# A nanobody against a YCII-related domain-containing protein

The target, a YCII-related domain-containing protein or possibly one domain of it: MREYIYILKLIPRLHEEKNWTEKDEGLVRDHFVRLKEYCDEGKVITAGKTDREDDKGFGIVVFKEENDEKAEEFMKEDPAVKHGIMTAEVFSYKTALRSEK

The starting binder, a 122-residue nanobody: QVQLVESGGGLVQPGGSLRLSCAASGFTISDYIMTWVRQAPGKGPEWIADIFPNGVILRDDSTKGRFTISRDNAKNTLYLQMTSLKPEDTALYYCTALKFPKSDWMIATYYRGPGTQVTVSS

A model of the two together, with the target as the first chain:
């Protein structure tokens, strides 16, 4: 198993709260629940986002996968990416430090 | 203490009906996206329906017309009315509650109940 990171960006339409629909919220729910379940199983190591909603905002998902092809598939199956409310890019990754406290 | 507790499952014949309940404590369900999900043995979770804080309902097409989500905010309880049940509806049914603070798409309050078993068999 190798470590990977995918970086997420919300599409510009959703940078303003007024533009969110219930369908968008449902996709974000599916995205979050998928990440939580994989985190509980240990496949997702950590996930988070910057505390901003503009064009400098982004999220991260650090995860384990067998190879680059599988890592790209894992990213593309994210419901938010698959249904086009977020864009994403995946990179191989190495965790240098992790706090134990 | 936060808790979701499902009830109303059981054994039922094909064509039958059940009403599932999800009683919530420790939070106000009208502030959350409330959801029913089911999971059959050996399969992944399958989303059924949502009810949003504003009352909007989204439903999966495969159970549309047979399953109806509702809530009673005064009793802090979510419901799933199921009719015309089929053997393929056999699954563990559970509710979830999810809230994103101020449209934060990755930071969420998420609660899940232990589920209630529904078995549809002759």
């Amino acid at each position: 198993m190798r470590e990977y990171i995918y970086i997420l960006k919300l599409i510009p339409r959703l940078h303003e709260e007024k533009n969110w629909t219930e369908k968008d919220e449902g996709l974000v729910r599916d995205h979050f629940v998928r990440l939580k379940e994989y985190c509980d199983e240990g496949k997702v190591i950590t996930a988070g986002k910057t505390d901003r909603e503009d064009d400098k905002g982004f999220g991260i998902v650090v995860f384990k996968e067998e190879n680059d092809e599988k890592a790209e598939e894992f990213m593309k199956e994210d419901p938010a990416v698959k249904h086009g409310i977020m864009t994403a890019e995946v990179f191989s990754y190495k965790t240098a430090l992790r706090s134990e406290k | 203490q936060v808790q979701l507790v499902e009830s109303g499952g059981g054994l039922v014949q094909p064509g039958g009906s059940l009403r599932l309940s999800c009683a919530a404590s420790g939070f106000t369900i009208s502030d959350y996206i409330m959801t029913w999900v089911r999971q059959a043995p050996g399969k992944g979770p399958e989303w059924i329906a949502d009810i949003f804080p504003n009352g909007v309902i989204l439903r999966d097409d495969s159970t549309k017309g047979r399953f109806t989500i509702s809530r009673d905010n005064a009793k802090n309880t979510l419901y799933l009315q199921m009719t015309s049940l089929k053997p393929e509806d056999t699954a563990l049914y559970y509710c979830t509650a999810l809230k994103f603070p101020k449209s934060d798409w990755m930071i969420a309050t998420y609660y899940r109940g232990p589920g209630t078993q529904v078995t549809v068999s002759s």

The site combined helices and strands. On the helices, target Glu22 met the binder's CDR2 loop, target Arg29 met binder Thr35 and Asp50, and target Val28, Phe32 and Val33 offered a nonpolar surface to CDR3. Binder Trp105 and Met106, also in CDR3, lay against the target's strands. Residues are numbered sequentially along each chain, not by an antibody scheme.

All structures and effects on binding here were computed, so they are presumably reasonable guesses but not measurements.

## 1. Phe52Thr and Tyr110Trp

This variant shrank binder Phe52, which rested against target Glu22 and Glu25, and enlarged binder Tyr110, which covered target Phe32, Val33 and Lys36. For the pair, the predicted binding verdict was strongly unfavorable, and the starting design remained the baseline. The variant could not be placed reliably on the target, and either swap may have been responsible.

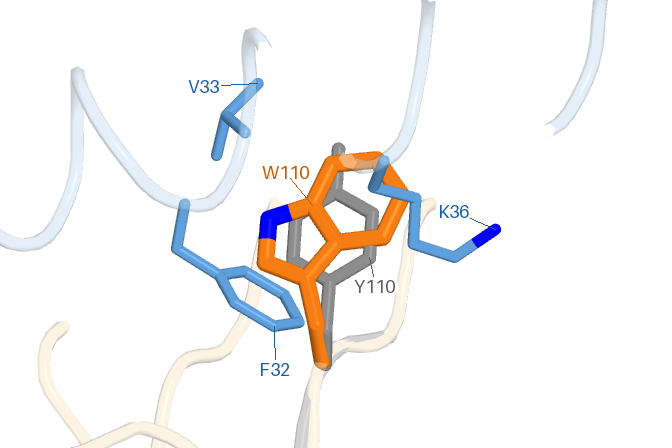
Tyr110Trp, overlaid on the earlier pose, is shown with target Phe32, Val33 and Lys36 (old side chain gray, new one orange, target residues blue). These views use one predicted model apiece and draw its polar contacts as dashes; the text counts only contacts that most of the models share.

## 2. Trp105Asp

Aspartate replaced binder Trp105, whose indole lay among target Leu8, Leu10, Val28, Lys49, Phe58, Gly59 and Met86. The variant was expected to bind far less tightly than the baseline and was dropped. No dependable complex emerged. A small, charged carboxylate was presumably a poor substitute for a broad ring in this mostly nonpolar pocket.

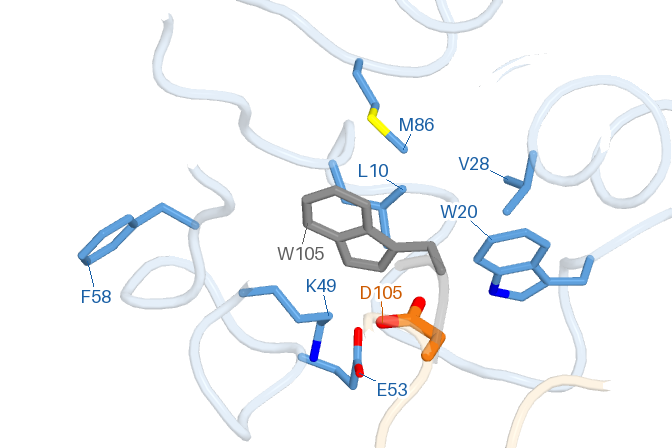
Trp105Asp, overlaid on the earlier pose, is shown with target Leu10, Trp20, Val28, Lys49, Glu53, Phe58 and Met86.

## 3. Phe52Asn and Ala108Tyr

Binder Phe52, beside target Glu22 and Glu25, became asparagine, while Ala108 in CDR3, against target Phe32, became tyrosine. The predicted effect on affinity was severely detrimental, and neither swap was kept. The binding geometry was uncertain. Removing a ring at 52 may have cost packing, or adding one at 108 may have caused crowding.

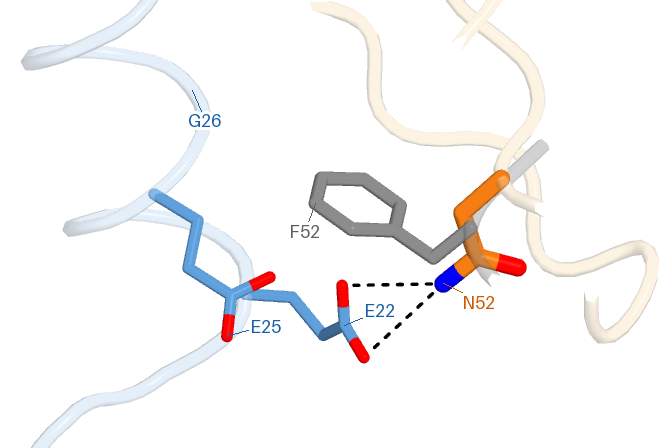
Phe52Asn is shown with target Glu22, Glu25 and Gly26.

## 4. Leu58Phe and Tyr110Asp

Leu58 in CDR2, which touched target Glu22, became phenylalanine, and binder Tyr110, over target Phe32, Val33 and Lys36, became aspartate. Modelled affinity was greatly diminished, so the baseline stood. The new contacts could not be established. Aspartate seemed ill suited to a largely nonpolar patch, although the bulkier residue at 58 could also have contributed.

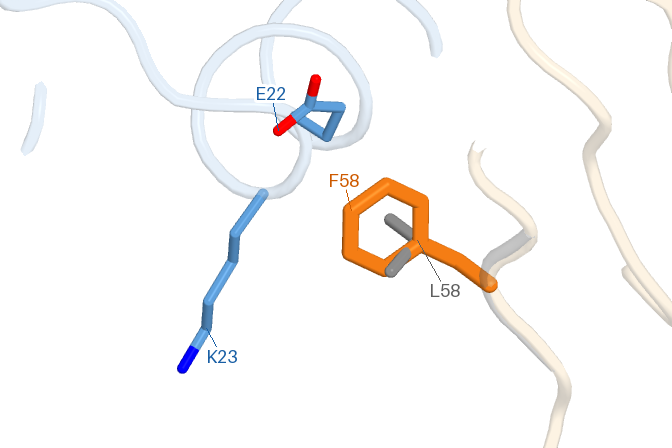
Leu58Phe, overlaid on the earlier pose, is shown with target Glu22 and Lys23.

## 5. Met106Thr

Threonine replaced binder Met106, which ran along the target strand at Ala47, Gly48 and Lys49. The computed verdict on binding was strongly unfavorable, and the swap was discarded. No trustworthy arrangement of the complex was found. A glycine leaves room on a strand's surface that flexible methionine can fill, and short, branched threonine probably could not reach as far.

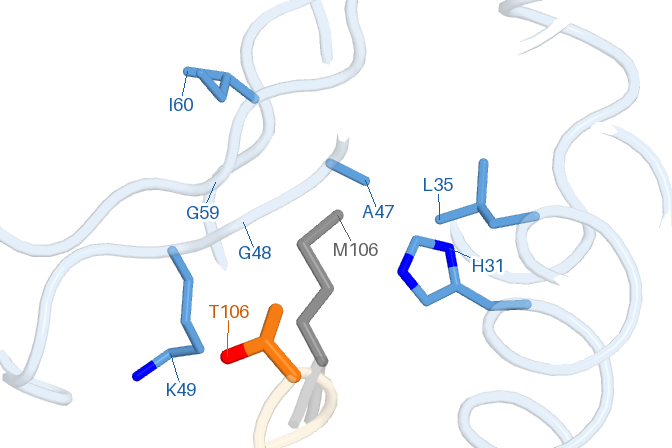
Met106Thr is shown with target His31, Leu35, Ala47, Gly48, Lys49, Gly59 and Ile60.

## 6. Tyr110Arg

Binder Tyr110, lying across target Phe32, Val33 and Lys36, was now changed alone, to arginine. The variant was predicted to bind much less tightly than the baseline and was set aside. Its position on the target was unresolved. Repulsion from target Lys36 was possible, but the variants carrying tryptophan or aspartate here had also fared badly. Although those included other swaps, a preference for tyrosine's size and flat ring would fit all three.

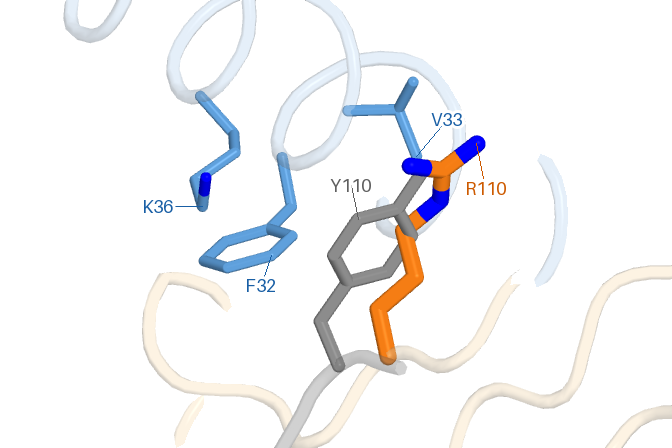
Tyr110Arg is shown with target Phe32, Val33 and Lys36.

## 7. Met106Tyr and Ile107Glu

Binder Met106, on target Ala47, Gly48 and Lys49, became tyrosine, and its neighbor Ile107, which had no consistent target partner, became glutamate. The expected effect on affinity was highly detrimental, leaving the baseline unchanged. No reliable binding mode appeared. A rigid ring may have fitted methionine's space no better than threonine had, but the added charge could not be ruled out as the cause.

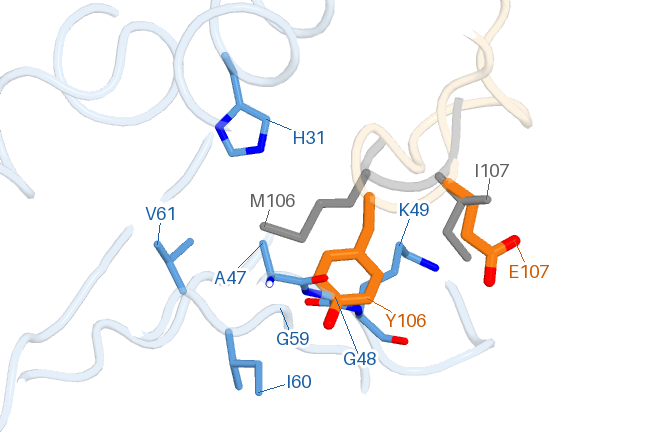
Met106Tyr and Ile107Glu, overlaid on the earlier pose, are shown with target His31, Ala47, Gly48, Lys49, Gly59, Ile60 and Val61.

## 8. Ile33Leu

Ile33 in CDR1, which only grazed target Glu25 and Arg29, became its isomer leucine. Predicted affinity improved, and this variant became the baseline. Leu33 settled against target Arg29. Moving the branch point one carbon outward probably gave a closer fit to the arginine, whose long side chain offers packing surface as well as charge.

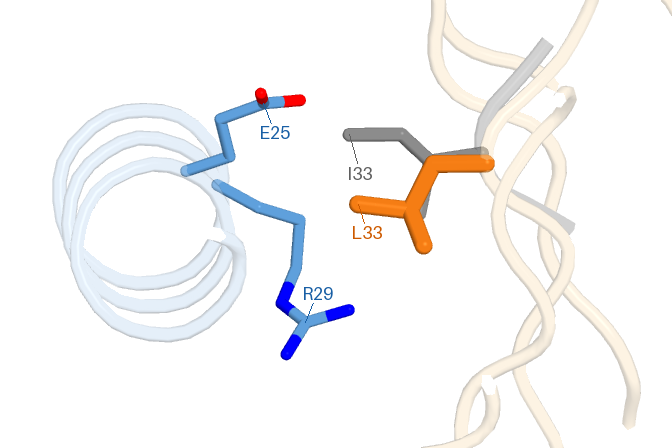
Ile33Leu is shown with target Glu25 and Arg29.

## 9. Phe100Trp

Tryptophan replaced Phe100 in CDR3, which in the new baseline leaned on target Glu25 and Val28. The modelled binding verdict was unfavorable, and phenylalanine stayed. Trp100 held no lasting contact with the target, suggesting that the larger ring did not fit. A new hydrogen bond from binder Trp105 to target Glu53 apparently failed to compensate.

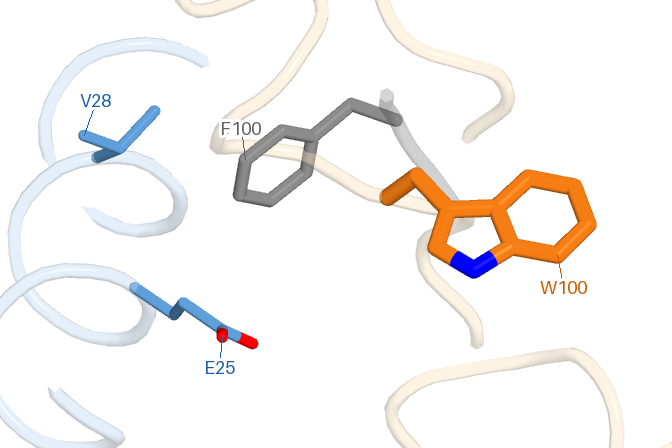
Phe100Trp is shown with target Glu25 and Val28.

## 10. Lys102Pro

Lys102 in CDR3, lying along target Glu17 and Trp20, became proline. The variant was expected to bind less tightly than the baseline and was not kept. Pro102 merely brushed target Glu17, while binder Phe100 lost contact with target Glu25 and binder Met106 with target Ala47. Proline probably both shortened the side chain's reach and shifted the loop by constraining its backbone.

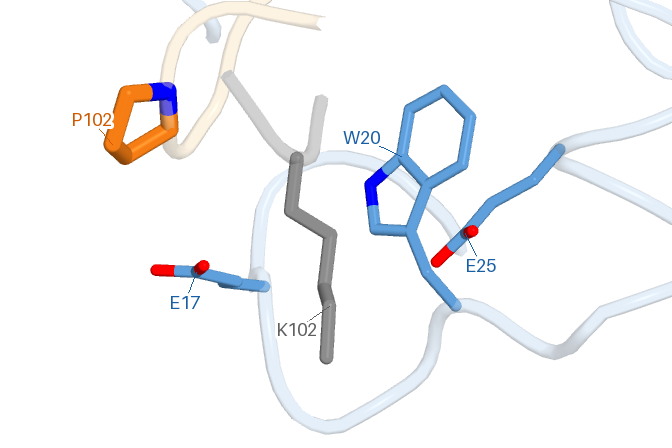
Lys102Pro is shown with target Glu17, Trp20 and Glu25.

## 11. Val56Thr

Val56 in CDR2, which sat against target Glu22, became threonine, exchanging a methyl for a hydroxyl. The computed effect on affinity was detrimental, so valine remained. Thr56 kept the packing and added a hydrogen bond to target Glu22, so the contacts alone did not explain the result. Stripping water from the polar groups may have cost more than the bond returned.

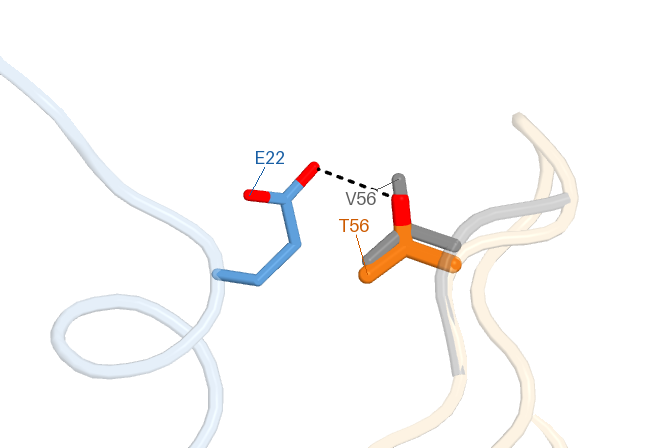
Val56Thr is shown with target Glu22.

## 12. Phe52Gly and Ser103Tyr

Binder Phe52, against target Glu22 and Glu25, became glycine, and Ser103 in CDR3, which touched and hydrogen-bonded to target Glu53, became tyrosine. Predicted affinity fell far below the baseline, and both swaps were dropped. The complex was too uncertain to read. Every variant lacking Phe52 had fared badly, suggesting that its ring mattered, though each carried a second swap.

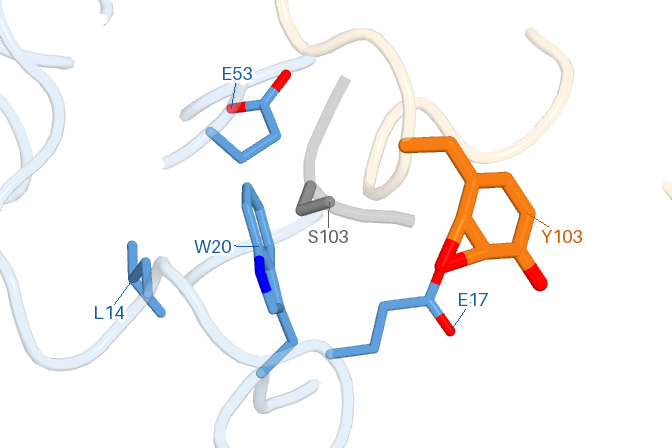
Ser103Tyr is shown with target Leu14, Glu17, Trp20 and Glu53.

## 13. Asn54Ser and Leu98Phe

Asn54 in CDR2, hydrogen-bonded to target Glu22, became serine, and Leu98 in CDR3, then resting on target Arg29, became phenylalanine. For this pair, the predicted binding verdict was strongly favorable, and both swaps joined Leu33 in the baseline.

Ser54 preserved the hydrogen bond, while Phe98 spanned target Val28, Arg29 and Phe32. Binder Met106 left target Ala47 and gained target Leu8 and Gly59. Broader nonpolar packing on the helix and strands was a plausible explanation, but neither swap was tested alone.

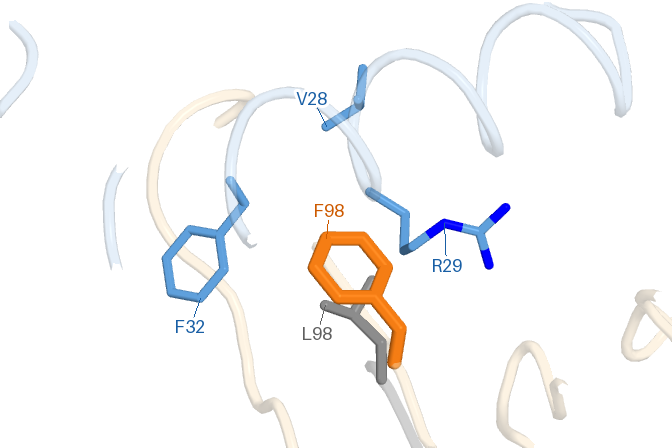
Leu98Phe is shown with target Val28, Arg29 and Phe32.

## 14. Leu58Tyr and Trp105Asp

Binder Leu58, on target Glu22, became tyrosine, and binder Trp105, now among target Leu8, Lys9, Leu10, Lys49, Phe58, Gly59 and Met86, became aspartate. The variant was predicted to bind far less tightly than the baseline and was discarded. Tyr58 scarcely reached target Glu22, Asp105 found no stable partner, and binder Lys102 lost its contacts with target Trp20 and Glu25, including a salt bridge to the latter. Given variant 2, the vacated tryptophan pocket was probably the main cause.

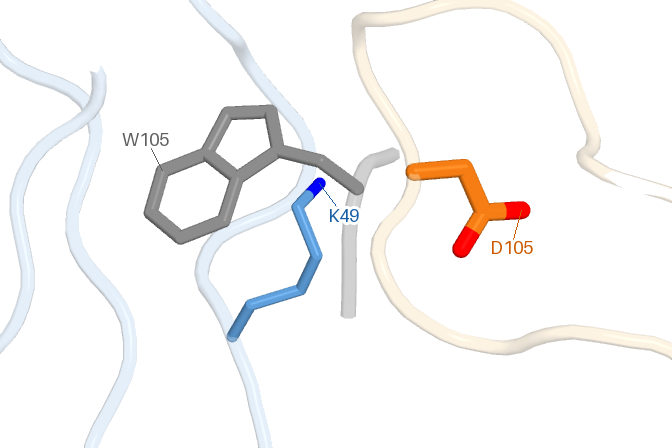
Trp105Asp, with the old binder overlaid on the new pose, is shown with target Lys49.

## 15. Thr35Tyr

Tyrosine replaced Thr35 in CDR1, which hydrogen-bonded to target Arg29. No appreciable effect on affinity was expected, and the baseline kept threonine. Tyr35 lay against the same arginine without the hydrogen bond, so one kind of contact seemed roughly to offset the other.

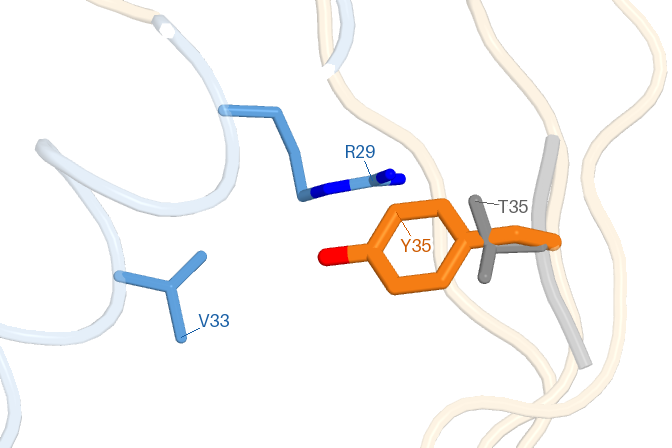
Thr35Tyr is shown with target Arg29 and Val33.

## 16. Ser103Arg

Binder Ser103, which now touched target Glu53 and made a backbone hydrogen bond with target Lys49, became arginine. Modelled affinity stayed near that of the baseline, and the swap was not adopted. Arg103 kept both contacts and added a salt bridge to target Glu53. The costs of dehydrating the charges and ordering a flexible side chain may have cancelled the attraction.

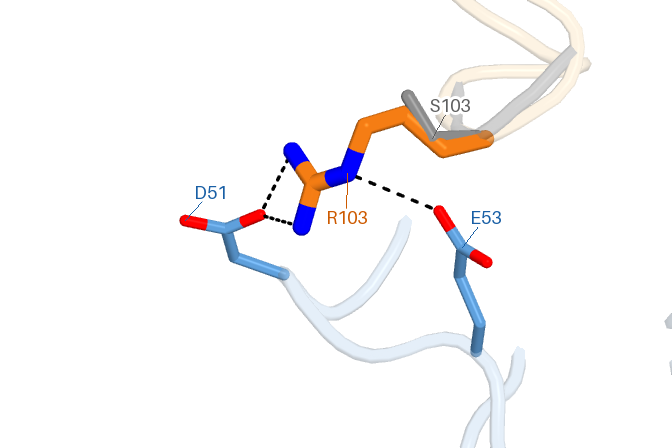
Ser103Arg is shown with target Asp51 and Glu53.

## 17. Thr35Asp and Phe98Trp

Binder Thr35, hydrogen-bonded to target Arg29, became aspartate, and binder Phe98, across target Val28, Arg29 and Phe32, became tryptophan. The computed verdict on binding was strongly unfavorable, and the baseline held.

Asp35 formed a salt bridge with target Arg29, and Trp98 traded target Val28 for Val33. Binder Trp47 gained target Val33 and binder Trp105 gained target Val28, but binder Tyr110 lost target Phe32, Val33 and Lys36. The larger ring may have displaced that tyrosine, although the two swaps could not be separated.

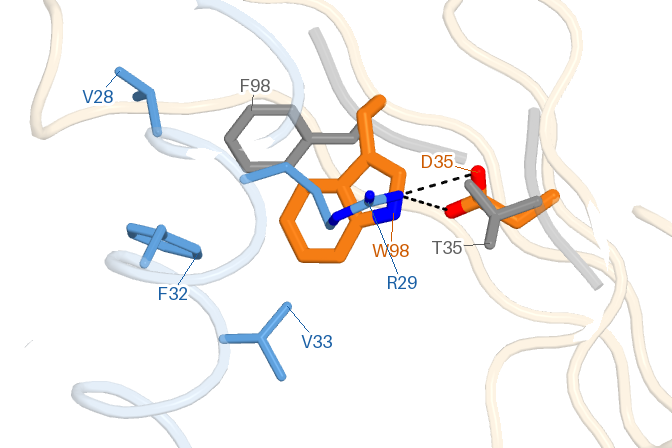
Phe98Trp and Thr35Asp are shown with target Val28, Arg29, Phe32 and Val33.

## 18. Asp50Gly and Ser54Asn

Asp50 in CDR2, salt-bridged to target Arg29, became glycine, and binder Ser54, hydrogen-bonded to target Glu22, reverted to asparagine. The predicted effect on affinity was severely detrimental, and neither swap was kept. Asn54 maintained the hydrogen bond and binder Thr35 gained packing against target Arg29, but Gly50 made no persistent contact. Losing the salt bridge was the likelier cause, though the reversion may have contributed.

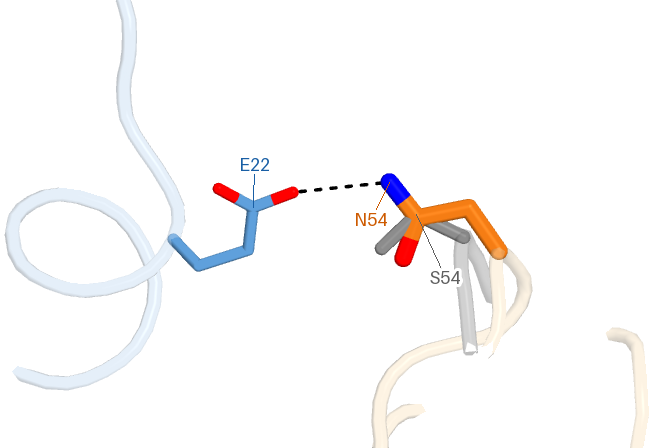
Ser54Asn is shown with target Glu22.

## The resulting design and the target's preferences

The best design was variant 13, which carried Ile33Leu, Asn54Ser and Leu98Phe. Its interface was modelled with confidence, and it was predicted to bind far better than the start.

Its sequence: QVQLVESGGGLVQPGGSLRLSCAASGFTISDYLMTWVRQAPGKGPEWIADIFPSGVILRDDSTKGRFTISRDNAKNTLYLQMTSLKPEDTALYYCTAFKFPKSDWMIATYYRGPGTQVTVSS

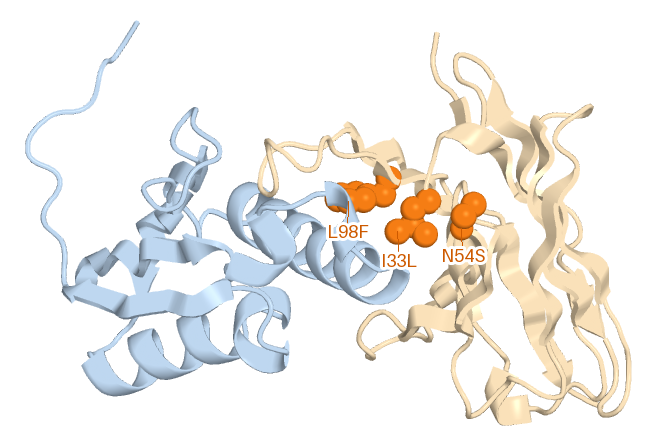
The final complex is shown with the target pale blue, the binder pale orange and the side chains changed by Ile33Leu, Asn54Ser and Leu98Phe as orange spheres.

The predictions favored a binder anchored by closely fitted hydrophobic and aromatic side chains in CDR3. Single swaps gave the strongest support to Trp105 in the nonpolar pocket, Met106 along the strands and Tyr110 over target Phe32, Val33 and Lys36. They also supported binder Phe100 and the long side chain of Lys102.

Around target Arg29, the favored binder residues were leucine at 33 and, on the evidence of paired swaps, phenylalanine at 98 and aspartate at 50. Near target Glu22, they were valine at 56 and, less certainly, phenylalanine at 52 and a small hydrogen-bond donor at 54. Binder position 35 tolerated tyrosine, and position 103 tolerated arginine.

The predictions argued against shrinking or charging the anchors, putting proline at 102, and enlarging well-seated rings to tryptophan, most clearly at 100. An extra hydrogen bond or salt bridge did not by itself improve predicted binding, whereas both gains came with fuller packing against the target helix around Arg29.